This site on PhoB, a bacterial regulator of the phosphate response, posed a problem of mixed chemistry. Its helices and the edge of a neighbouring strand present hydrocarbon side chains among amides, acids and arginines, and a binder covering such a surface has to compensate for the water it strips from polar groups.

The target sequence was: MGKTQAMTKQRPARILIVDDEENVVDLITINLQRDGYQVVSAFTGEEALDLIKTERPDLIILDLMLPGIEGLEVCRQVRSIPQYAGIPILILSAKVTEVDRVLGLEMGANDYITKPFSVRELVSRVRVWLRKNHEPKQEVVSQEQVFSHKDLRINFERYEVTMGGKKILLSPKEMKLLFFFARNPGKVYSRDQLIDQIWGETFVIPRSVDVHISHLRRLIEKDPRKPAYIVTIPGVGYKFDDSES

The starting nanobody was: QVQLVESGGGLVQAGGSLRLSCAASGFTFSRYVMGWYRQAPGKQRELVAAISSDGLTDYGDSVKGRFTISRGNAKNTVYLQMNSLSVEDTAVYYCARFDVSRRLGYVNVSLEYWGQGTQVTVSS

Structure prediction before any mutation:
């Protein structure tokens, strides 16, 4: 959908820009469209939260100085909802103090860029965050924030997943599913239990679980037909295999 | 009627400089993002530079540091200062107006208005 590349029918990456300065949005959009991205924009925090739900952006550029709900509150709400917790957030703001930067990062932003800014720098950071197969962080303040099994490493705080040292880009749903399994290794979950945990109030059929498991296996398993991480327990459901074999 | 008229092209030796101008008429110039594109023989048009109504600028990777876009809103004119020219800069340069559509949250930029172009030729 959208503008089609010769090779693919996949949806282009969608960037949400939350900024009430139309000229800033327009100039950024010119560059993002050139890179093949779709752009949606919101002028207020309330609009941003609505568009996150309806348009499911792959990255958010967020001004902190918004009418209505403050940008920091938008950031906090996005991070509090597991479906969206993995979406990269780049703050773009005229608030330049170190306190402002620290608050933005503490609320879960991935990057902080001050106005006035270089459009080239911003677009470069968008590319990096969208493409990043995160290398594991070398230091974790809390060991409960890092999971490691065989070649798989997960940093829960930074929403980073690597396989053999290479970052894996996961959709929000795939990330939520993997995080749930990694926090509950060895436990078997039925499709209904996974629906309740991962999809919550959204109606889905059990086959939706199978589709997401299949896609996740293609990303993390060496051979998806002989899974080593997420295994099927016939007639029961799925588990994360915590054996050392 | 929207009109964009480029001028200032010509022949220049490598390492030299040229300044392009684009005179705009038929619309409220100060409200639009303006830009320069170029097309070398056998190649697709590529973005050279863009400038927002309030002076924010952006440049293509191959020209950053060498080219400067500016605008004179009182004169309805956009400029491109081109320094340290090389043979790879040889192209027809086009002035363009960016049209922005906003619908249901989506932002789409289109390029419906172009000038006739001005030839820049850089000799070695």
């Amino acid at each position: 959908m959208g503008k089609t590349q010769a090779m693919t029918k996949q949806r282009p990456a969608r960037i949400l820009i939350v900024d009430d300065e139309e000229n800033v949005v327009d100039l950024i959009t010119i560059n993002l469209q050139r890179d093949g991205y779709q752009v949606v924009s919101a002028f207020t925090g309330e609009e941003a939260l609505d568009l996150i739900k309806t348009e499911r952006p792959d990255l958010i550029i967020l001004d902190l100085m918004l009418p209505g709900i403050e940008g920091l509150e938008v950031c906090r709400q996005v991070r509090s909802i597991p479906q969206y917790a993995g979406i990269p957030i780049l703050i773009l703001s005229a608030k330049v103090t170190e306190v402002d930067r620290v608050l933005g990062l503490e609320m879960g932003a991935n990057d902080y860029i001050t106005k006035p800014f270089s459009v080239r720098e911003l677009v470069s950071r968008v590319r990096v965050w969208l493409r990043k197969n995160h290398e594991p962080k070398q230091e974790v303040v809390s060991q409960e924030q890092v999971f490691s099994h065989k070649d798989l490493r997960i940093n829960f705080e930074r929403y980073e997943v690597t396989m053999g040292g290479k970052k894996i880009l996961l959709s929000p749903k795939e990330m939520k599913l993997l995080f749930f399994f990694a926090r509950n290794p060895g436990k078997v979950y039925s499709r209904d239990q996974l629906i309740d945990q991962i999809w919550g109030e959204t109606f889905v059929i059990p086959r939706s679980v199978d589709v997401h498991i299949s896609h996740l296996r293609r990303l993390i398993e060496k051979d998806p037909r002989k899974p080593a991480y997420i295994v099927t327990i016939p007639g029961v459901g799925y588990k994360f295999d915590d054996s050392e074999s | 009627q929207v009109q964009l008229v480029e001028s200032g092209g010509g022949l220049v030796q490598a390492g030299g400089s040229l300044r392009l101008s684009c005179a705009a008429s038929g619309f409220t110039f100060s409200r639009y993002v303006m830009g320069w594109y170029r097309q070398a023989p056998g190649k697709q048009r590529e973005l050279v530079a863009a400038i927002s109504s309030d002076g924010l600028t952006d440049y293509g990777d191959s020209v950053k540091g060498r080219f400067t876009i500016s605008r004179g809103n009182a004169k309805n004119t956009v400029y491109l200062q081109m320094n340290s020219l090389s043979v790879e800069d040889t192209a027809v340069y086009y002035c363009a107006r960016f049209d922005v559509s906003r619908r249901l949250g989506y932002v789409n930029v289109s390029l419906e208005y172009w000038g006739q172009g001005t030839q820049v030729t850089v000799s070695s």

Residues are numbered sequentially along each chain, without an antibody numbering scheme. All structures and outcomes here came from computation, and none was measured experimentally. Each design was compared with the reference, meaning the best design up to that point.

## Design 1: L104I

Leu104, in the binder's CDR3 loop, only grazed the target's Leu51. The L104I variant's predicted affinity decreased sharply. The variant could not be placed reliably on PhoB. So faint a contact hardly explains the loss, but isoleucine branches at its beta carbon, next to the backbone, and may have restricted the loop's shape.

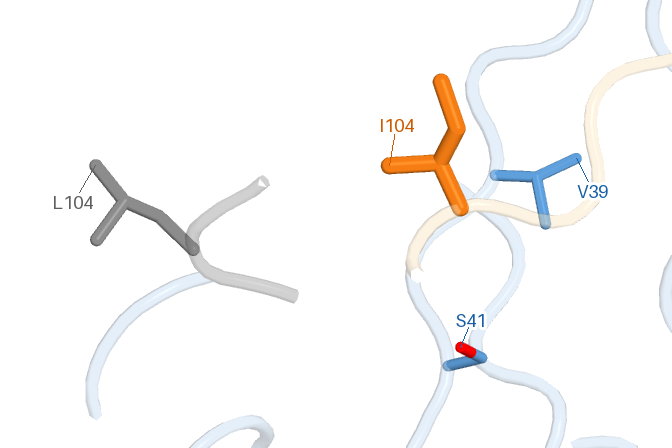
L104I is overlaid on the earlier pose, with the old side chain gray, the new one orange and target residues Val39 and Ser41 blue. Each close-up shows one of several predicted models, with close polar atoms joined by dashes; the text goes by what most predictions agree on, which may be fewer bonds.

## Design 2: D58M

Asp58 in CDR2 hydrogen-bonded to the target's Asn31 and rested against its Val119. My reading of the prediction for D58M was that it probably made no real difference, and the reference stayed. Methionine lost the hydrogen bond but touched the target's Leu27 as well as Val119, while binder Leu56 gained contact with target Asn23. The added packing may have offset the lost bond.

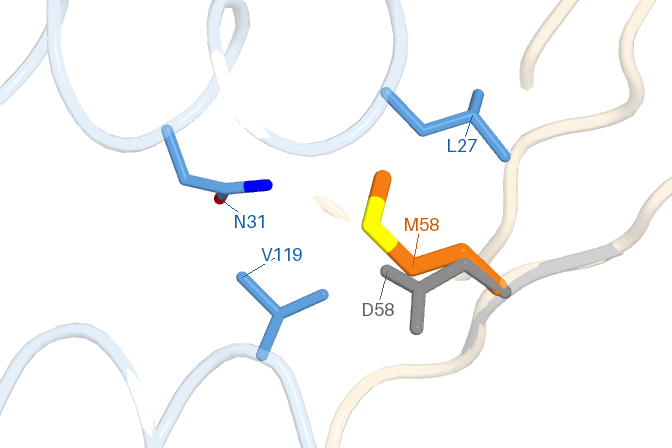
D58M is shown in the new pose with target residues Leu27, Asn31 and Val119.

## Design 3: V109H

Val109 in CDR3 sat against Thr29, Ile30 and Gln33 of a target helix, and its backbone hydrogen-bonded to that glutamine. As a result of V109H, modelled affinity fell steeply. No dependable binding arrangement emerged. A larger, polar ring probably fitted poorly where compact valine had met the helix.

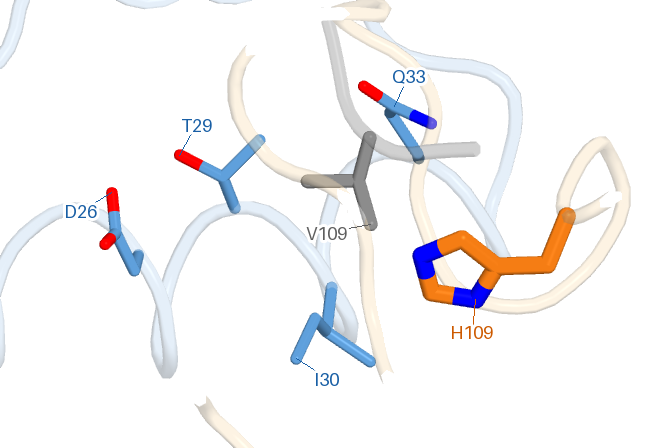
V109H is overlaid on the earlier pose beside target residues Asp26, Thr29, Ile30 and Gln33.

## Design 4: V107N

Val107 in CDR3 contacted the target's Thr29 and Val39, pairing with the latter through a backbone hydrogen bond. The computed verdict on V107N was that it strongly destabilized binding. The variant's placement was uncertain. Asparagine probably put an amide where hydrocarbon was needed, and it is also less suited to strand-like backbone geometry.

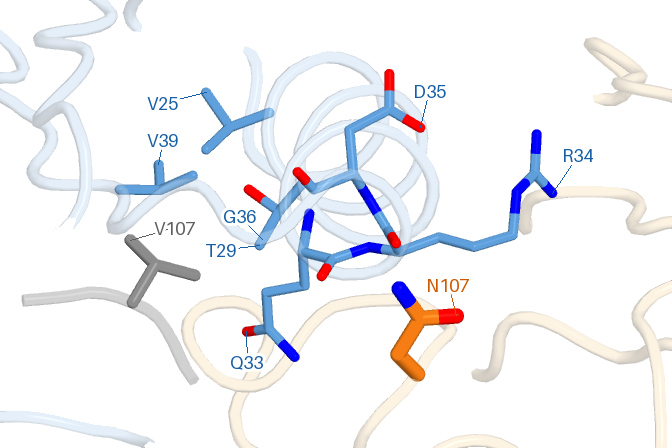
V107N is overlaid on the earlier pose among target residues including Thr29, Gln33 and Val39.

## Design 5: L56A

Leu56 in CDR2 lay against the target's hydrophobic Val24 and Leu27. L56A yielded a binder expected to grip far less firmly than the reference. Its contacts could not be assigned with confidence, but alanine's methyl group was probably too short to cover this patch.

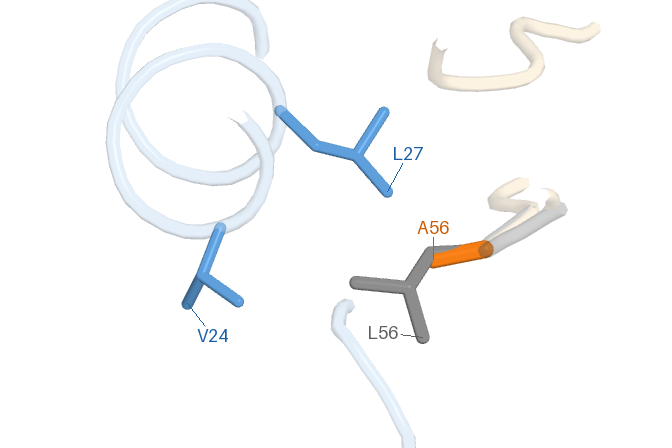
L56A is overlaid on the earlier pose with target residues Val24 and Leu27.

## Design 6: L56I

This mutation exchanged the same leucine, seated on the target's Val24 and Leu27, for its isomer. The L56I variant's computed affinity dropped greatly, and no trustworthy complex was obtained. Taken with alanine, this suggested that the patch needed leucine's reach and shape as well as hydrophobicity.

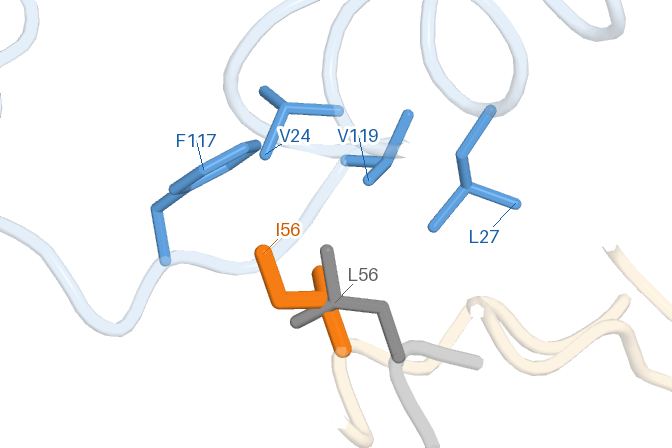
L56I is shown with target residues Val24, Leu27, Phe117 and Val119.

## Design 7: Y59T

Tyr59 in CDR2 made only glancing contact with the target's Arg120. I read the prediction for Y59T as a gain in affinity, and this design replaced the starting nanobody as the reference. Threonine touched Arg120 just as lightly, so the contacts did not explain the gain.

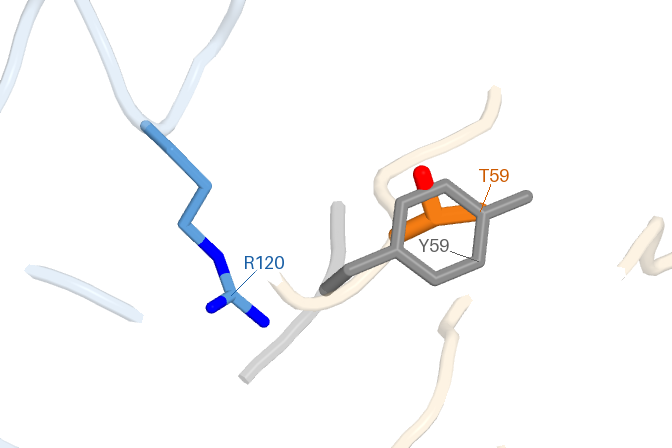
Y59T is shown beside the target's Arg120.

## Design 8: L56I with Thr59

In the new reference, binder Leu56 still met the target's Val24 and Leu27. As a result of L56I, predicted affinity decreased heavily, again without a reliable placement. The apparent need for leucine's shape thus held with either residue at position 59.

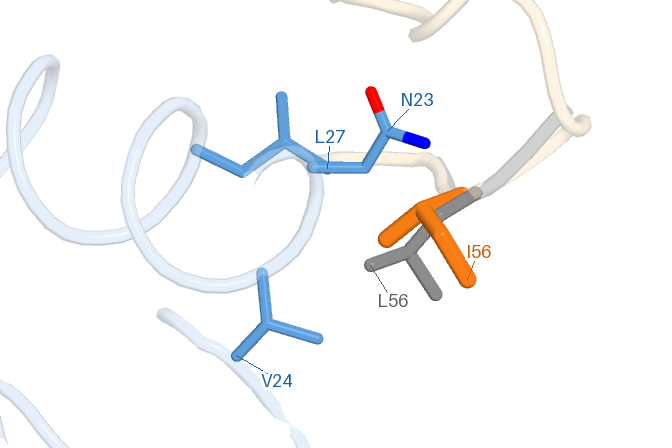
L56I is overlaid on the earlier pose near target residues Asn23, Val24 and Leu27.

## Design 9: L104G

Leu104 in CDR3 had no consistent target partner in this reference. L104G was computed to stabilize binding, and it was carried forward with Y59T. Glycine merely brushed the target's Leu51. Its backbone freedom may have helped the adjoining residues settle against the target strand, which would also fit the loss with the more constrained isoleucine.

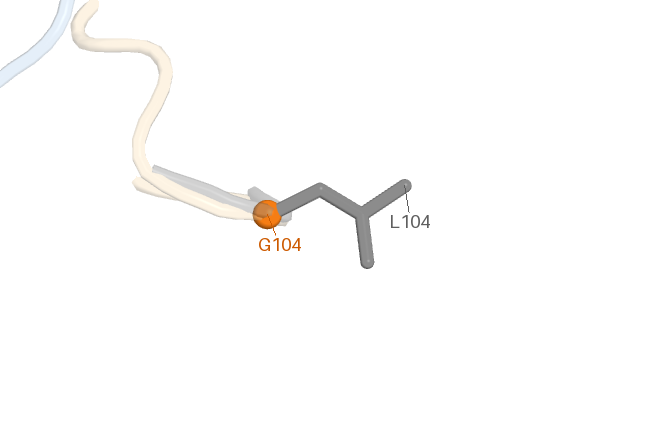
L104G is shown with no target residue near enough to be drawn.

## Design 10: T59D

Binder Thr59 lay at the margin of contact with the target's Arg120. T59D yielded a binder predicted to hold less firmly than the reference, so threonine stayed. Asp59 hydrogen-bonded to Arg120 through its backbone, but no salt bridge appeared. The cause of the loss was not evident from the contacts.

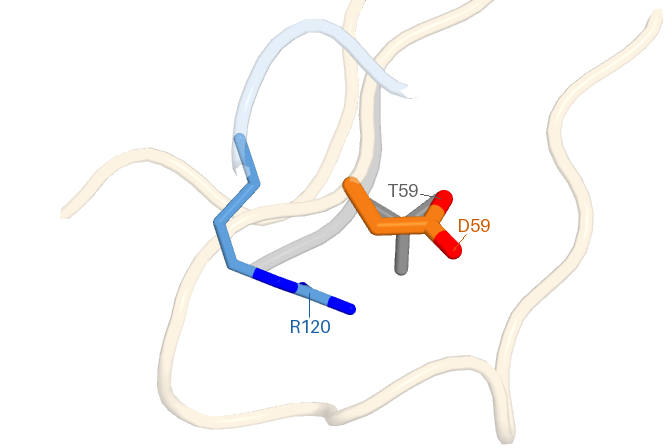
T59D is shown next to the target's Arg120.

## Design 11: V107T

Binder Val107 still contacted the target's Thr29 and Val39 and paired with the Val39 backbone. The V107T variant's modelled affinity decreased sharply, and its position on PhoB was unresolved. Threonine nearly matches valine in shape and suits strands, so polarity was the likeliest fault it shared with asparagine.

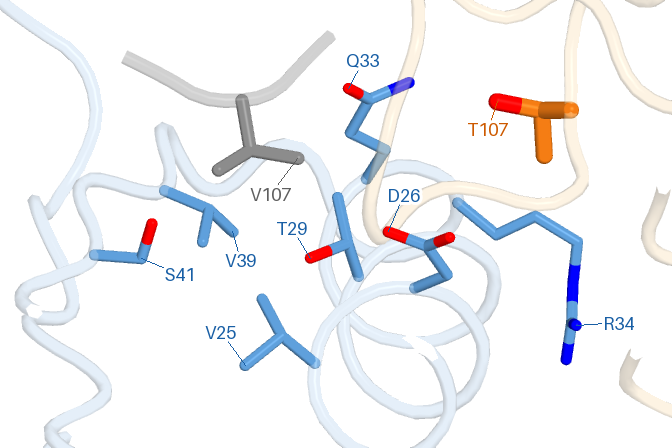
V107T is overlaid on the earlier pose among target residues including Thr29, Val39 and Ser41.

## Design 12: D54G

Asp54 in CDR2 leaned on the target's Asn23 and hydrogen-bonded to it. My reading of D54G was a predicted gain in affinity, and the mutation joined the reference. Glycine scarcely reached Asn23, but binder Ser52 gained a hydrogen bond to it. Removing the side chain may have let the loop turn more comfortably and present a better-placed partner.

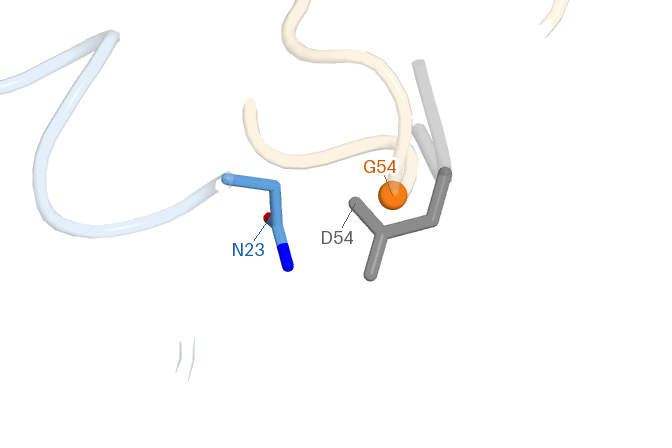
D54G is shown with the target's Asn23.

## Design 13: G54S

Binder Gly54 only skimmed the target's Asn23. As a result of G54S, computed affinity decreased, and glycine was kept. Ser54 hydrogen-bonded to Asn23 while binder Ser52 lost its bond. Like aspartate, serine may have competed with Ser52 or stiffened the turn.

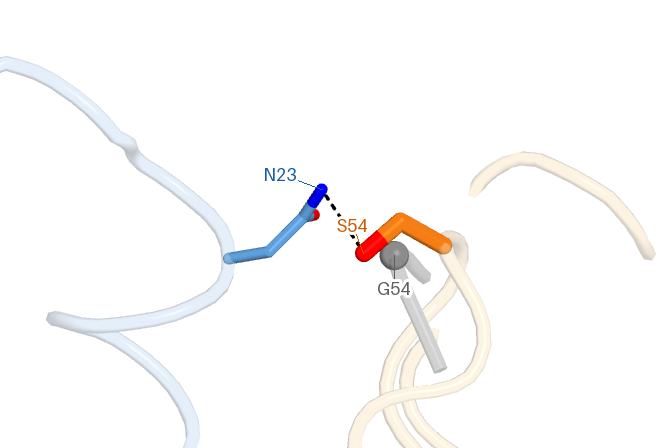
G54S is shown beside the target's Asn23.

## Design 14: S53H

Ser53 in CDR2 had only slight contact with the target's Asn23 in this reference. The predicted verdict on S53H was neutral for binding, and serine was retained. Histidine rested against Asn23, but the added contact apparently brought no net benefit.

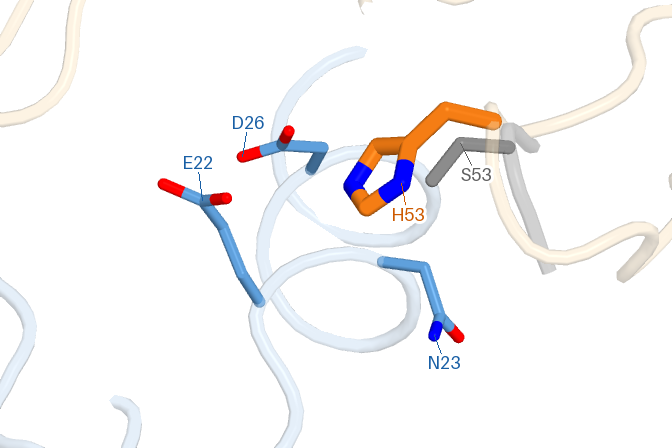
S53H is shown with target residues Glu22, Asn23 and Asp26.

## The best design and what PhoB wants

The best design carried Y59T, L104G and D54G, and was predicted to bind far better than the start, with a confidently modelled interface.

Its sequence was: QVQLVESGGGLVQAGGSLRLSCAASGFTFSRYVMGWYRQAPGKQRELVAAISSGGLTDTGDSVKGRFTISRGNAKNTVYLQMNSLSVEDTAVYYCARFDVSRRGGYVNVSLEYWGQGTQVTVSS

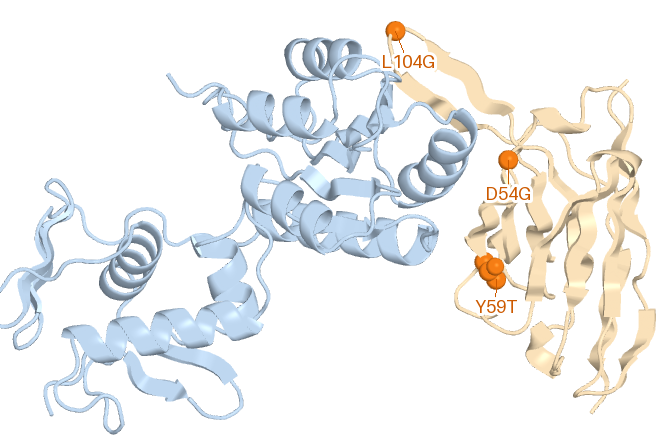
The final complex is shown with the target pale blue, the binder pale orange and side chains that differ from the start as orange spheres.

The predictions favored closely fitting aliphatic side chains at three binder positions: Leu56 against the target's Val24, Leu27 and Phe117, Val107 against its Thr29 and Val39, and Val109 against its Thr29 and Ile30.

Polar contacts surrounded these in the final model. The backbones of binder Gly105 and Val107 paired with target Ser41 and Val39, and binder Tyr106 hydrogen-bonded to target Arg14 and Glu55. Binder Arg102 and Asp61 formed salt bridges with target Asp26 and Arg120, respectively, though none of these polar contacts was tested in isolation.

Elsewhere in the binder, the predictions favored glycine at 54 and 104 and threonine at 59, and tolerated methionine at 58 and histidine at 53. They disfavored shortening or rebranching Leu56, polar groups at 107, histidine at 109, isoleucine at 104, aspartate at 59, and side chains at 54 that took over Ser52's bond to the target's Asn23.